User: A tryptophan sits on a strand of this anti-sigma factor from Chlorobaculum, and that strand and a neighbouring helix form the site for a 68-residue minibinder.

Target: MSYYWLSLPSMIEEIPRLRHFLGVVARIEGYRDAFILDLELTVHEAFVNAVRHGNHGNAAFPVTITLEAGDIDGERFLEVRVQDCGEGFHPERAIAVICSSRNATAFGGRGLLFVDRFVESYRIEQASGGCVVVLRYIPY

Starting binder: NNITDDEFIEQAKEAIEKAKKASDAEKDPKLAEEMIELFREAFRAGLPLVFFMFDEDGNETTFETPPQ

Predicted complex (target, then binder):
């Protein structure tokens, strides 16, 4: 089981570095290009929401992206955590729709459109002073 | 606590060579170059970046940017 993480300032300008990080990890893990595209789109969406709605664009508050990659019972597994450190984020108002699990409603529907479409499941957790969007995939 | 860019990159190269034996990355020299560039970018920007990887023998390889 491998772990990778990167901590970025809450700035949209960091998206190219986020994509570089995801691409490198995905190639280390041997994911196919089609999956890598879905991974990049979904994590990009979660990052933008962490910046805008979690940390409100305050570069002093980081967004941390963690990937846990491994196998469970011969099936490949990827879990991505996107954690903000901000305040003023209201998890009960920001709970995203989990398409495969039919869980609670998200941010008025616009904030997590790619996540709803492309991840196996996701959830939102409350952390000390912030929120964590947890994305689960069956990589290929 | 004041490691130079060149010293950090040499350490990253050594760590990546160990990790390449544990993954398909050993068969892709372009991936090794991209990993080095990613760590260089994070080092120069003062950003936390950590890779924690296991090979098929259960050996652990960890590499991270220095604390800022």

How should I read the outcomes of replacements in the binder?

Reply: Every structure and binding verdict here comes from computation, not experiment. Each trial is made on the running best and compared with it.

User: Rate Val50→Gly: helps, hurts, or neutral?

Reply: It helps predicted binding greatly and becomes the running best. Position 50, on the binder's first strand, keeps its backbone hydrogen bond to target Trp5 but loses its side-chain contact there. Binder Phe54 gains a backbone bond to target Met1, so removing bulk may let the strands pair further, although binder Phe51 loses touch with the target helix.

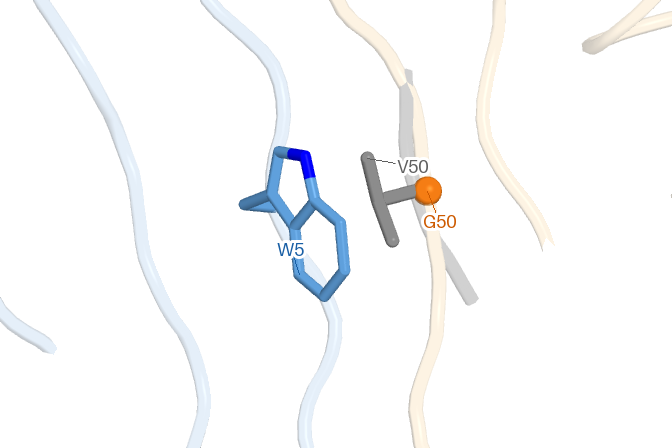
Val50→Gly beside target Trp5, with the old side chain gray, the new orange and target residues blue. Only one of the repeated predictions is pictured each time, with dashes for its possible hydrogen bonds; the discussion ignores those that don't recur across predictions.

User: What verdict would you give Pro48→Lys?

Reply: Neutral; predicted binding is flat. This loop residue keeps its backbone bond to target Ser7, while its side-chain contact shifts from Ser7 to Trp5. Proline stays.

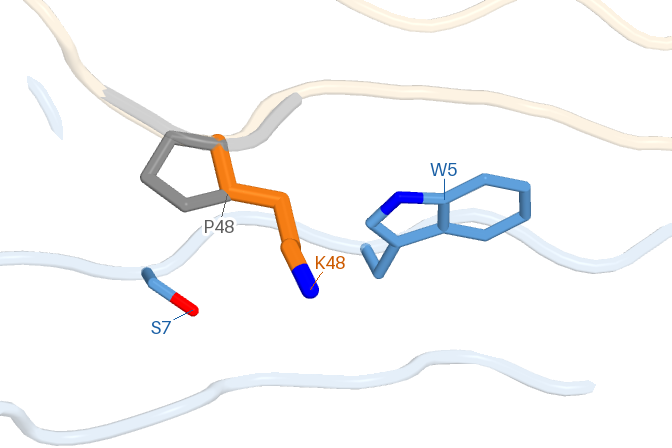
Pro48→Lys with target Trp5 and Ser7.

User: Is binding preserved, improved, or reduced following Leu47→Phe/Phe54→Ile?

Reply: Preserved, in the prediction, and neither is kept. The larger loop residue at 47 reaches target Leu8, Pro9 and Glu14 as well as Arg17, without evident benefit. Position 54 retains its backbone bond to target Met1.

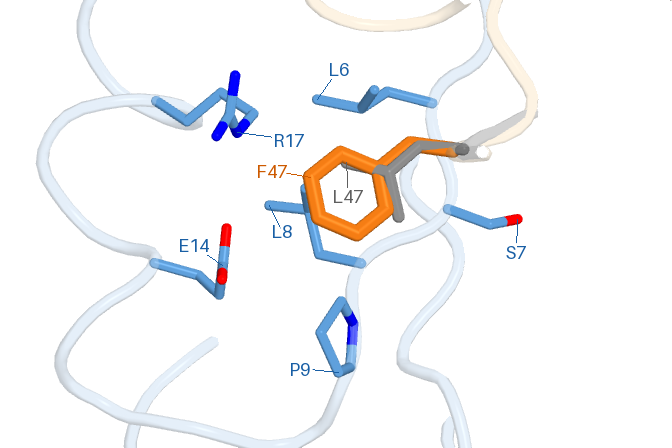
Leu47→Phe with target Leu8, Pro9, Glu14 and Arg17.

User: Does the Gly50→Phe variant bind more tightly than the running best?

Reply: No, it is predicted to bind far less tightly. No reliable pose emerges. Glycine also outperforms valine, which suggests that target Trp5 leaves little room for a side chain here.

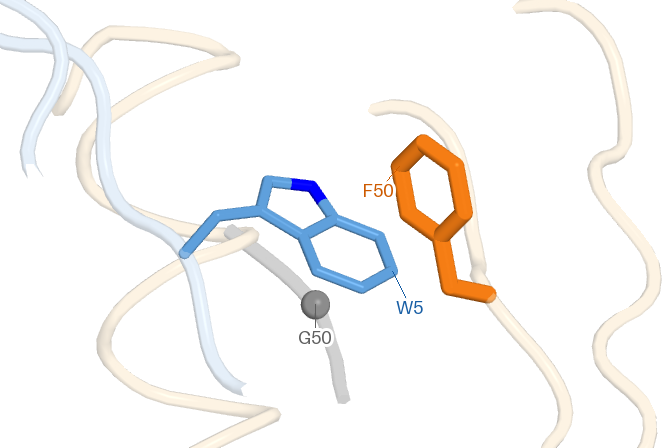
Gly50→Phe beside target Trp5, laid onto the earlier design's pose.

User: How do you rate Phe54→Tyr?

Reply: Neutral for predicted binding. The bond to target Met1 persists, and because it uses the backbone, an added ring hydroxyl plausibly matters little.

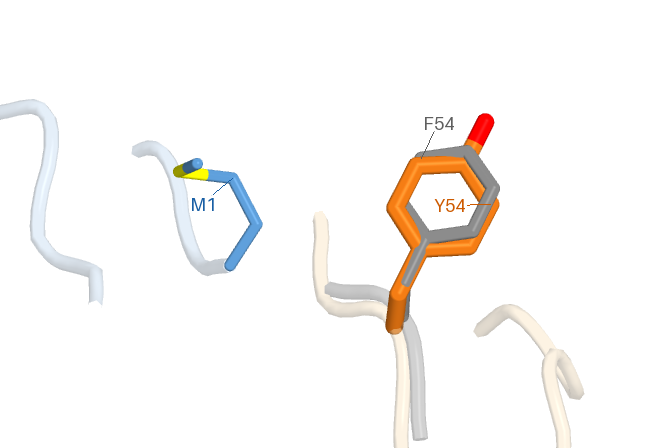
Phe54→Tyr beside target Met1.

User: What is the verdict on Leu31→Met/Gly50→Val?

Reply: Unfavourable; predicted binding falls sharply. In the running best, Leu31 of the binder's second helix rests against target Arg27 and Ile28, but this variant cannot be placed with confidence. Renewed crowding at target Trp5 is plausible, though the pair does not separate the causes.

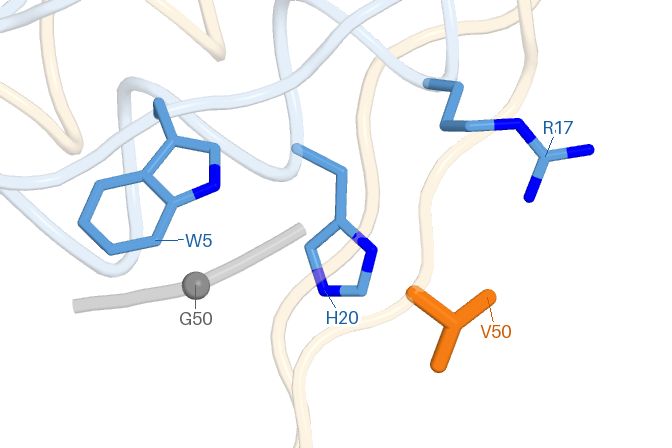
Gly50→Val laid onto the earlier design's pose, with target Trp5, Arg17 and His20.

User: Is binding preserved, improved, or reduced following Lys27→Ser/Pro48→Arg?

Reply: Preserved, as modelled. Binder loop position 27 makes no lasting target contact either way. Binder Arg48 behaves like lysine there, leaning on target Trp5 and keeping the backbone bond to Ser7.

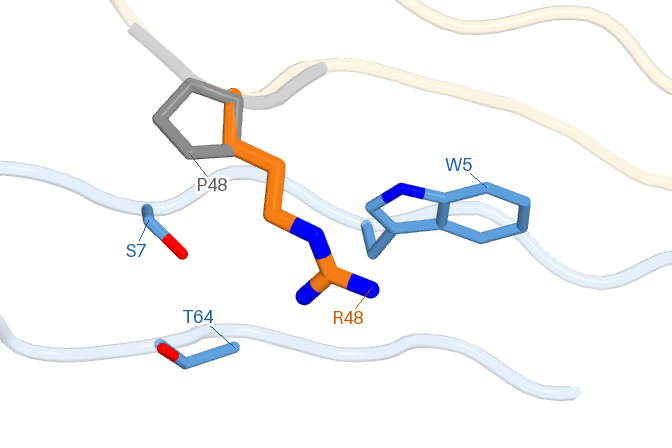
Pro48→Arg with target Trp5, Ser7 and Thr64.

User: Does Lys27→Arg/Glu64→Arg bind more tightly than the running best?

Reply: No, about as tightly, by prediction. Binder position 27 remains disengaged. Position 64, on the binder's second strand, lies against target Trp5 with either charge, suggesting that charge is unimportant to this contact.

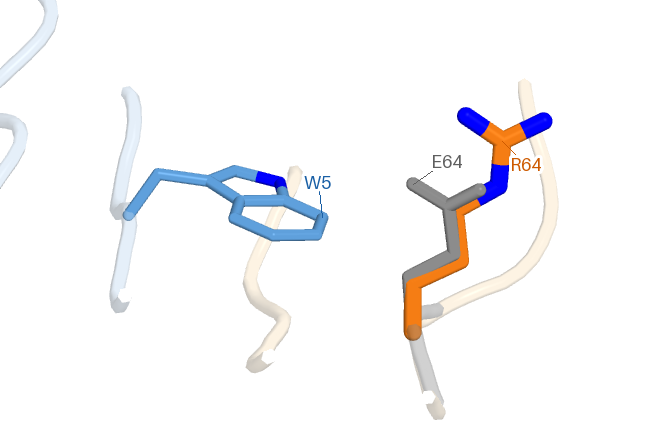
Glu64→Arg beside target Trp5.

User: Rate Met53→Asn: helps, hurts, or neutral?

Reply: Neutral, in the prediction. This strand residue trades packing against target Ser2 and Tyr4 for a hydrogen bond to Ser2, perhaps an even exchange.

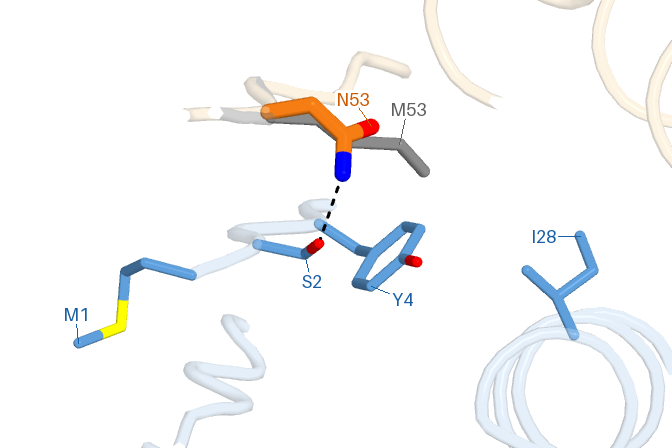
Met53→Asn with target Ser2 and Tyr4.

User: What verdict would you give Leu31→Ser/Leu38→Tyr?

Reply: Unfavourable; expected binding drops steeply, with no dependable pose. Binder Leu38 normally nestles against His20, Phe21 and Val24 of the target helix. Tyrosine may be too large there, while serine offers less surface to target Arg27 and Ile28. Either could contribute.

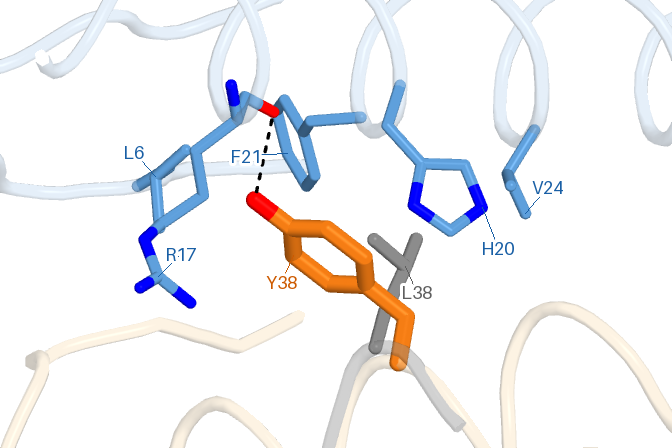
Leu38→Tyr with target His20, Phe21 and Val24.

User: Is binding preserved, improved, or reduced following Leu49→Val?

Reply: Greatly reduced, as computed. Both side chains reach from the binder's strand to target Leu6 and Phe21, so those contacts alone do not explain the loss. Shorter valine, branched close to the backbone, may fill the hydrophobic space poorly.

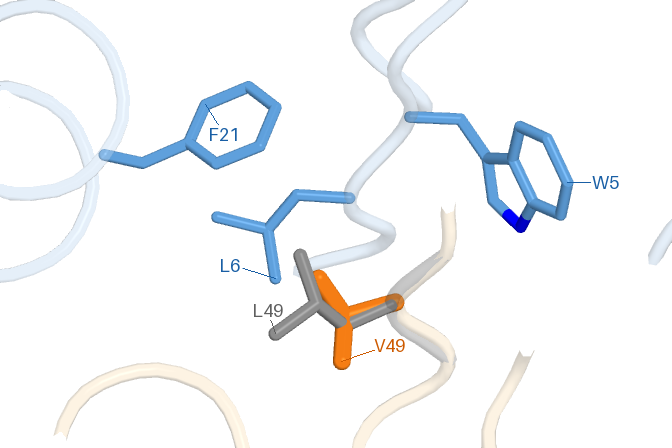
Leu49→Val with target Trp5, Leu6 and Phe21.

User: Does Gly50→Val/Phe54→Leu bind more tightly than the running best?

Reply: No, less tightly, by prediction. Valine again presses on target Trp5, while binder Leu54 touches target Met1 but hydrogen-bonds to Ser2 instead. This fits bulk at 50 disturbing the strand pairing, though neither replacement is isolated here.

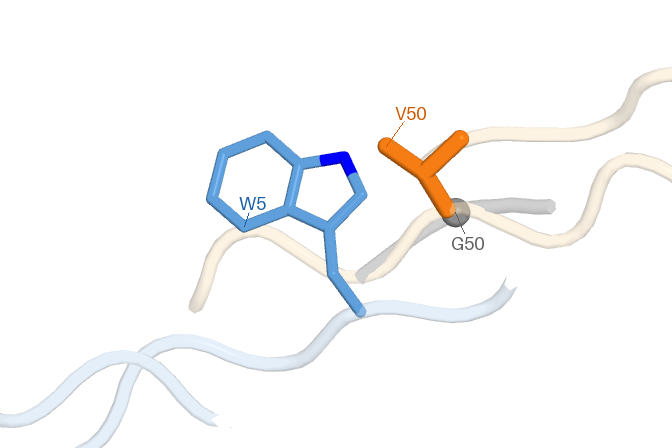
Gly50→Val beside target Trp5.

User: How do you rate Leu49→Gly?

Reply: It hurts predicted binding badly. Glycine only grazes target Trp5 and Leu6 and loses Phe21, probably leaving a gap where leucine fits.

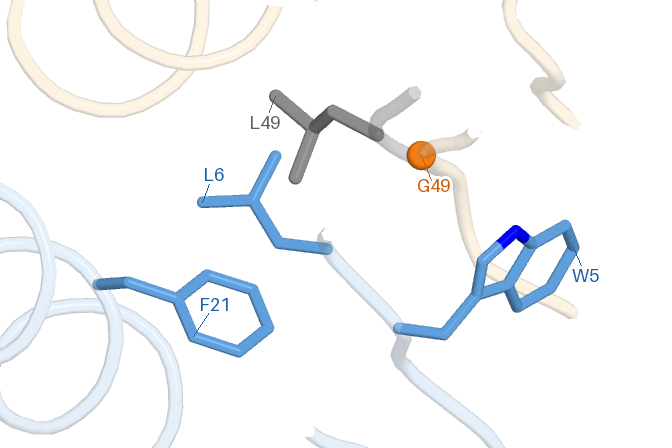
Leu49→Gly with target Trp5, Leu6 and Phe21.

User: What is the verdict on Glu41→Ala/Leu49→Ile?

Reply: Unfavourable; modelled binding is far lower. Alanine removes the binder helix's salt bridge to target Arg17, while isoleucine still meets target Leu6 and Phe21. The lost charge could matter, as could isoleucine's valine-like branching.

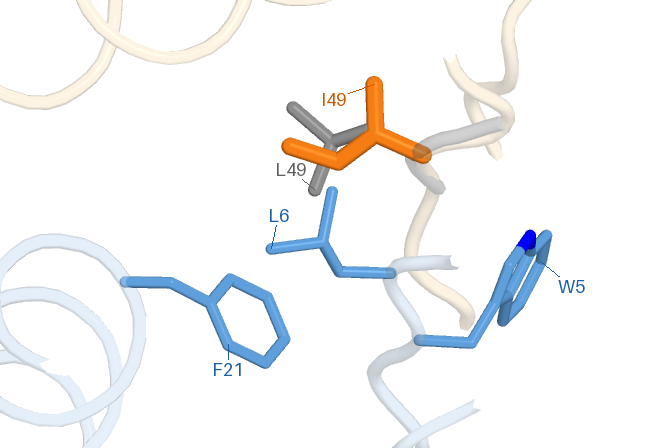
Leu49→Ile with target Trp5, Leu6 and Phe21.

User: Is binding preserved, improved, or reduced following Phe52→Tyr?

Reply: Preserved, in the prediction. Either aromatic strand residue lies against target Tyr3 and pairs with its backbone, so the hydroxyl appears to add little.

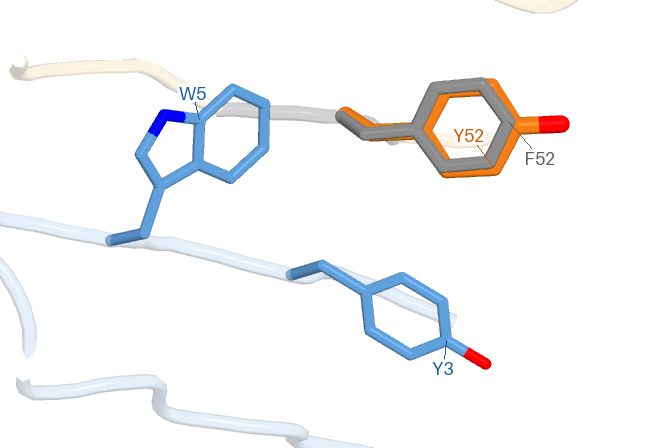
Phe52→Tyr with target Tyr3 and Trp5.

User: Does Phe51→Glu bind more tightly than the running best?

Reply: No, predicted binding is far weaker, and the pose becomes uncertain. Phe51 of the binder's strand normally sits against target Tyr4. Glutamate probably both removes that packing and puts a charge in nonpolar surroundings.

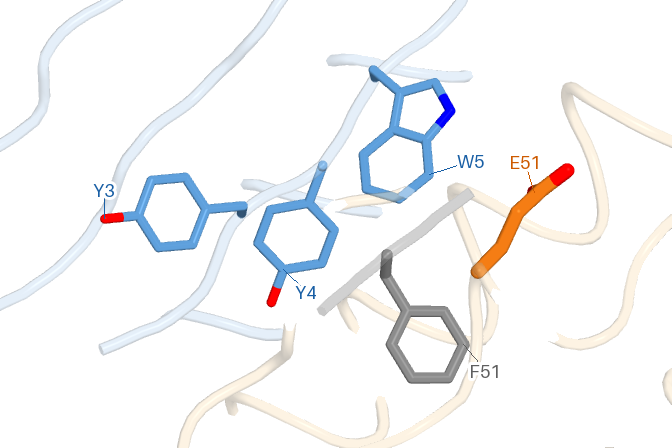
Phe51→Glu laid onto the earlier design's pose, with target Tyr3, Tyr4 and Trp5.

User: Rate Leu31→Asn: helps, hurts, or neutral?

Reply: Neutral, as modelled. Asparagine maintains contact with target Arg27 and Ile28 and adds a hydrogen bond to the Arg27 backbone, so this helix position apparently need not be hydrophobic.

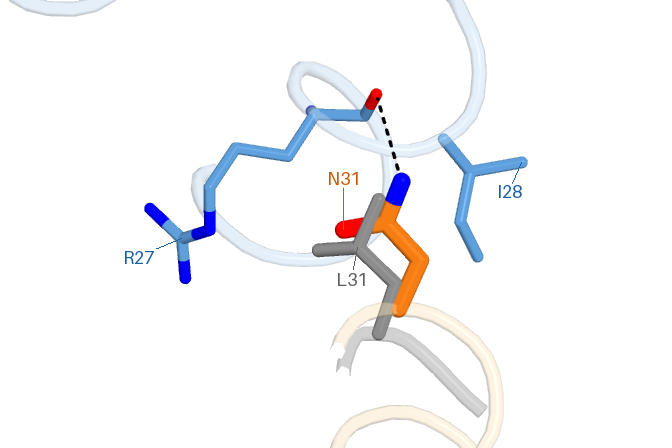
Leu31→Asn with target Arg27 and Ile28.

User: What verdict would you give Met53→Leu?

Reply: Neutral; expected binding is flat. Leucine touches target Ser2 but loses Tyr4, a contact that also seems dispensable with asparagine. The running best still carries only Val50→Gly.

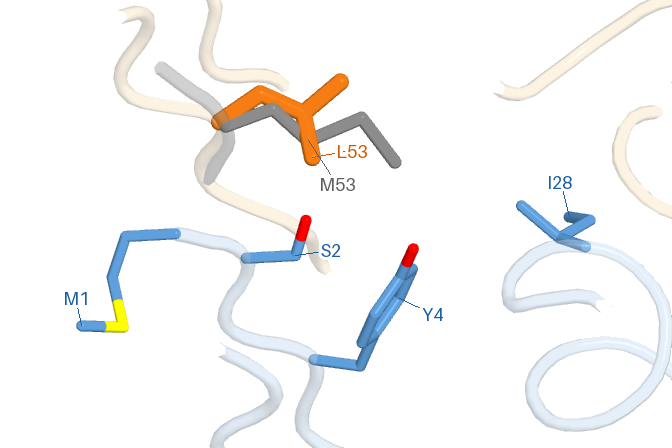
Met53→Leu with target Ser2 and Tyr4.

User: Is binding preserved, improved, or reduced following Glu26→Leu/Phe52→Arg?

Reply: Improved, in the prediction, and both are carried forward. Binder loop position 26, previously without a stable contact, now meets target Ile28, as does binder Ala25, plausibly giving that nonpolar side chain more cover. Binder Arg52 keeps the backbone bond and packing with target Tyr3 and also reaches Trp5; arginine often lies well against aromatic rings. Binder Glu34 gains a salt bridge to target Arg27, while binder Glu41 trades its bridge to target Arg17 for a hydrogen bond to His20. Neither replacement can be credited alone.

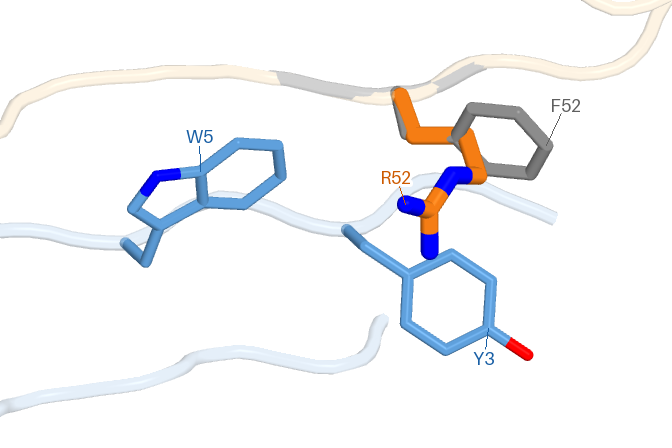
Phe52→Arg with target Tyr3 and Trp5.

User: Which design is best overall?

Reply: Glu26→Leu/Val50→Gly/Phe52→Arg, which has a confidently modelled interface and is predicted to bind far better than the start.

Final binder: NNITDDEFIEQAKEAIEKAKKASDALKDPKLAEEMIELFREAFRAGLPLGFRMFDEDGNETTFETPPQ

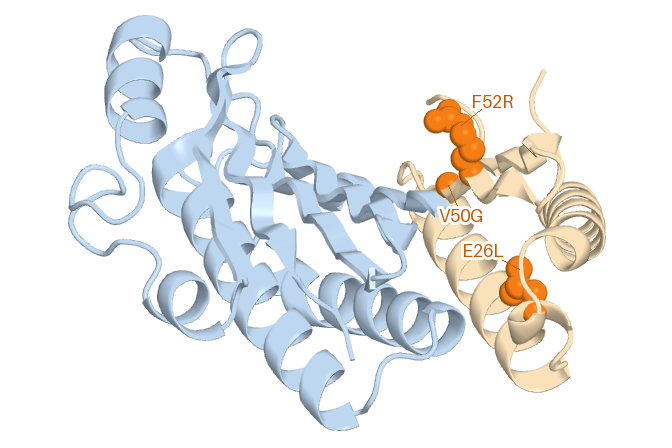
The final complex, with the target pale blue, the binder pale orange and side chains that differ from the start as orange spheres.

User: What does this target want from a binder?

Reply: The predictions favour a binder strand that pairs with the target backbone from Met1 to Ser7, with glycine at binder position 50 opposite target Trp5. They favour leucine at 49 against target Leu6 and Phe21, and phenylalanine at 51 against target Tyr4.

Along the target helix, the best design keeps binder Leu38 for hydrophobic packing and Glu41 for polar contact, though both are changed only in pairs. Binder Leu26 and Arg52 are favoured together, meeting target Ile28 and the Tyr3 and Trp5 rings respectively. Binder positions 48, 53 and 54 tolerate some variety, and extra contacts alone promise no gain.

In the binder, the predictions argue against bulk at 50, a shorter or differently branched side chain at 49, and an acidic residue at 51.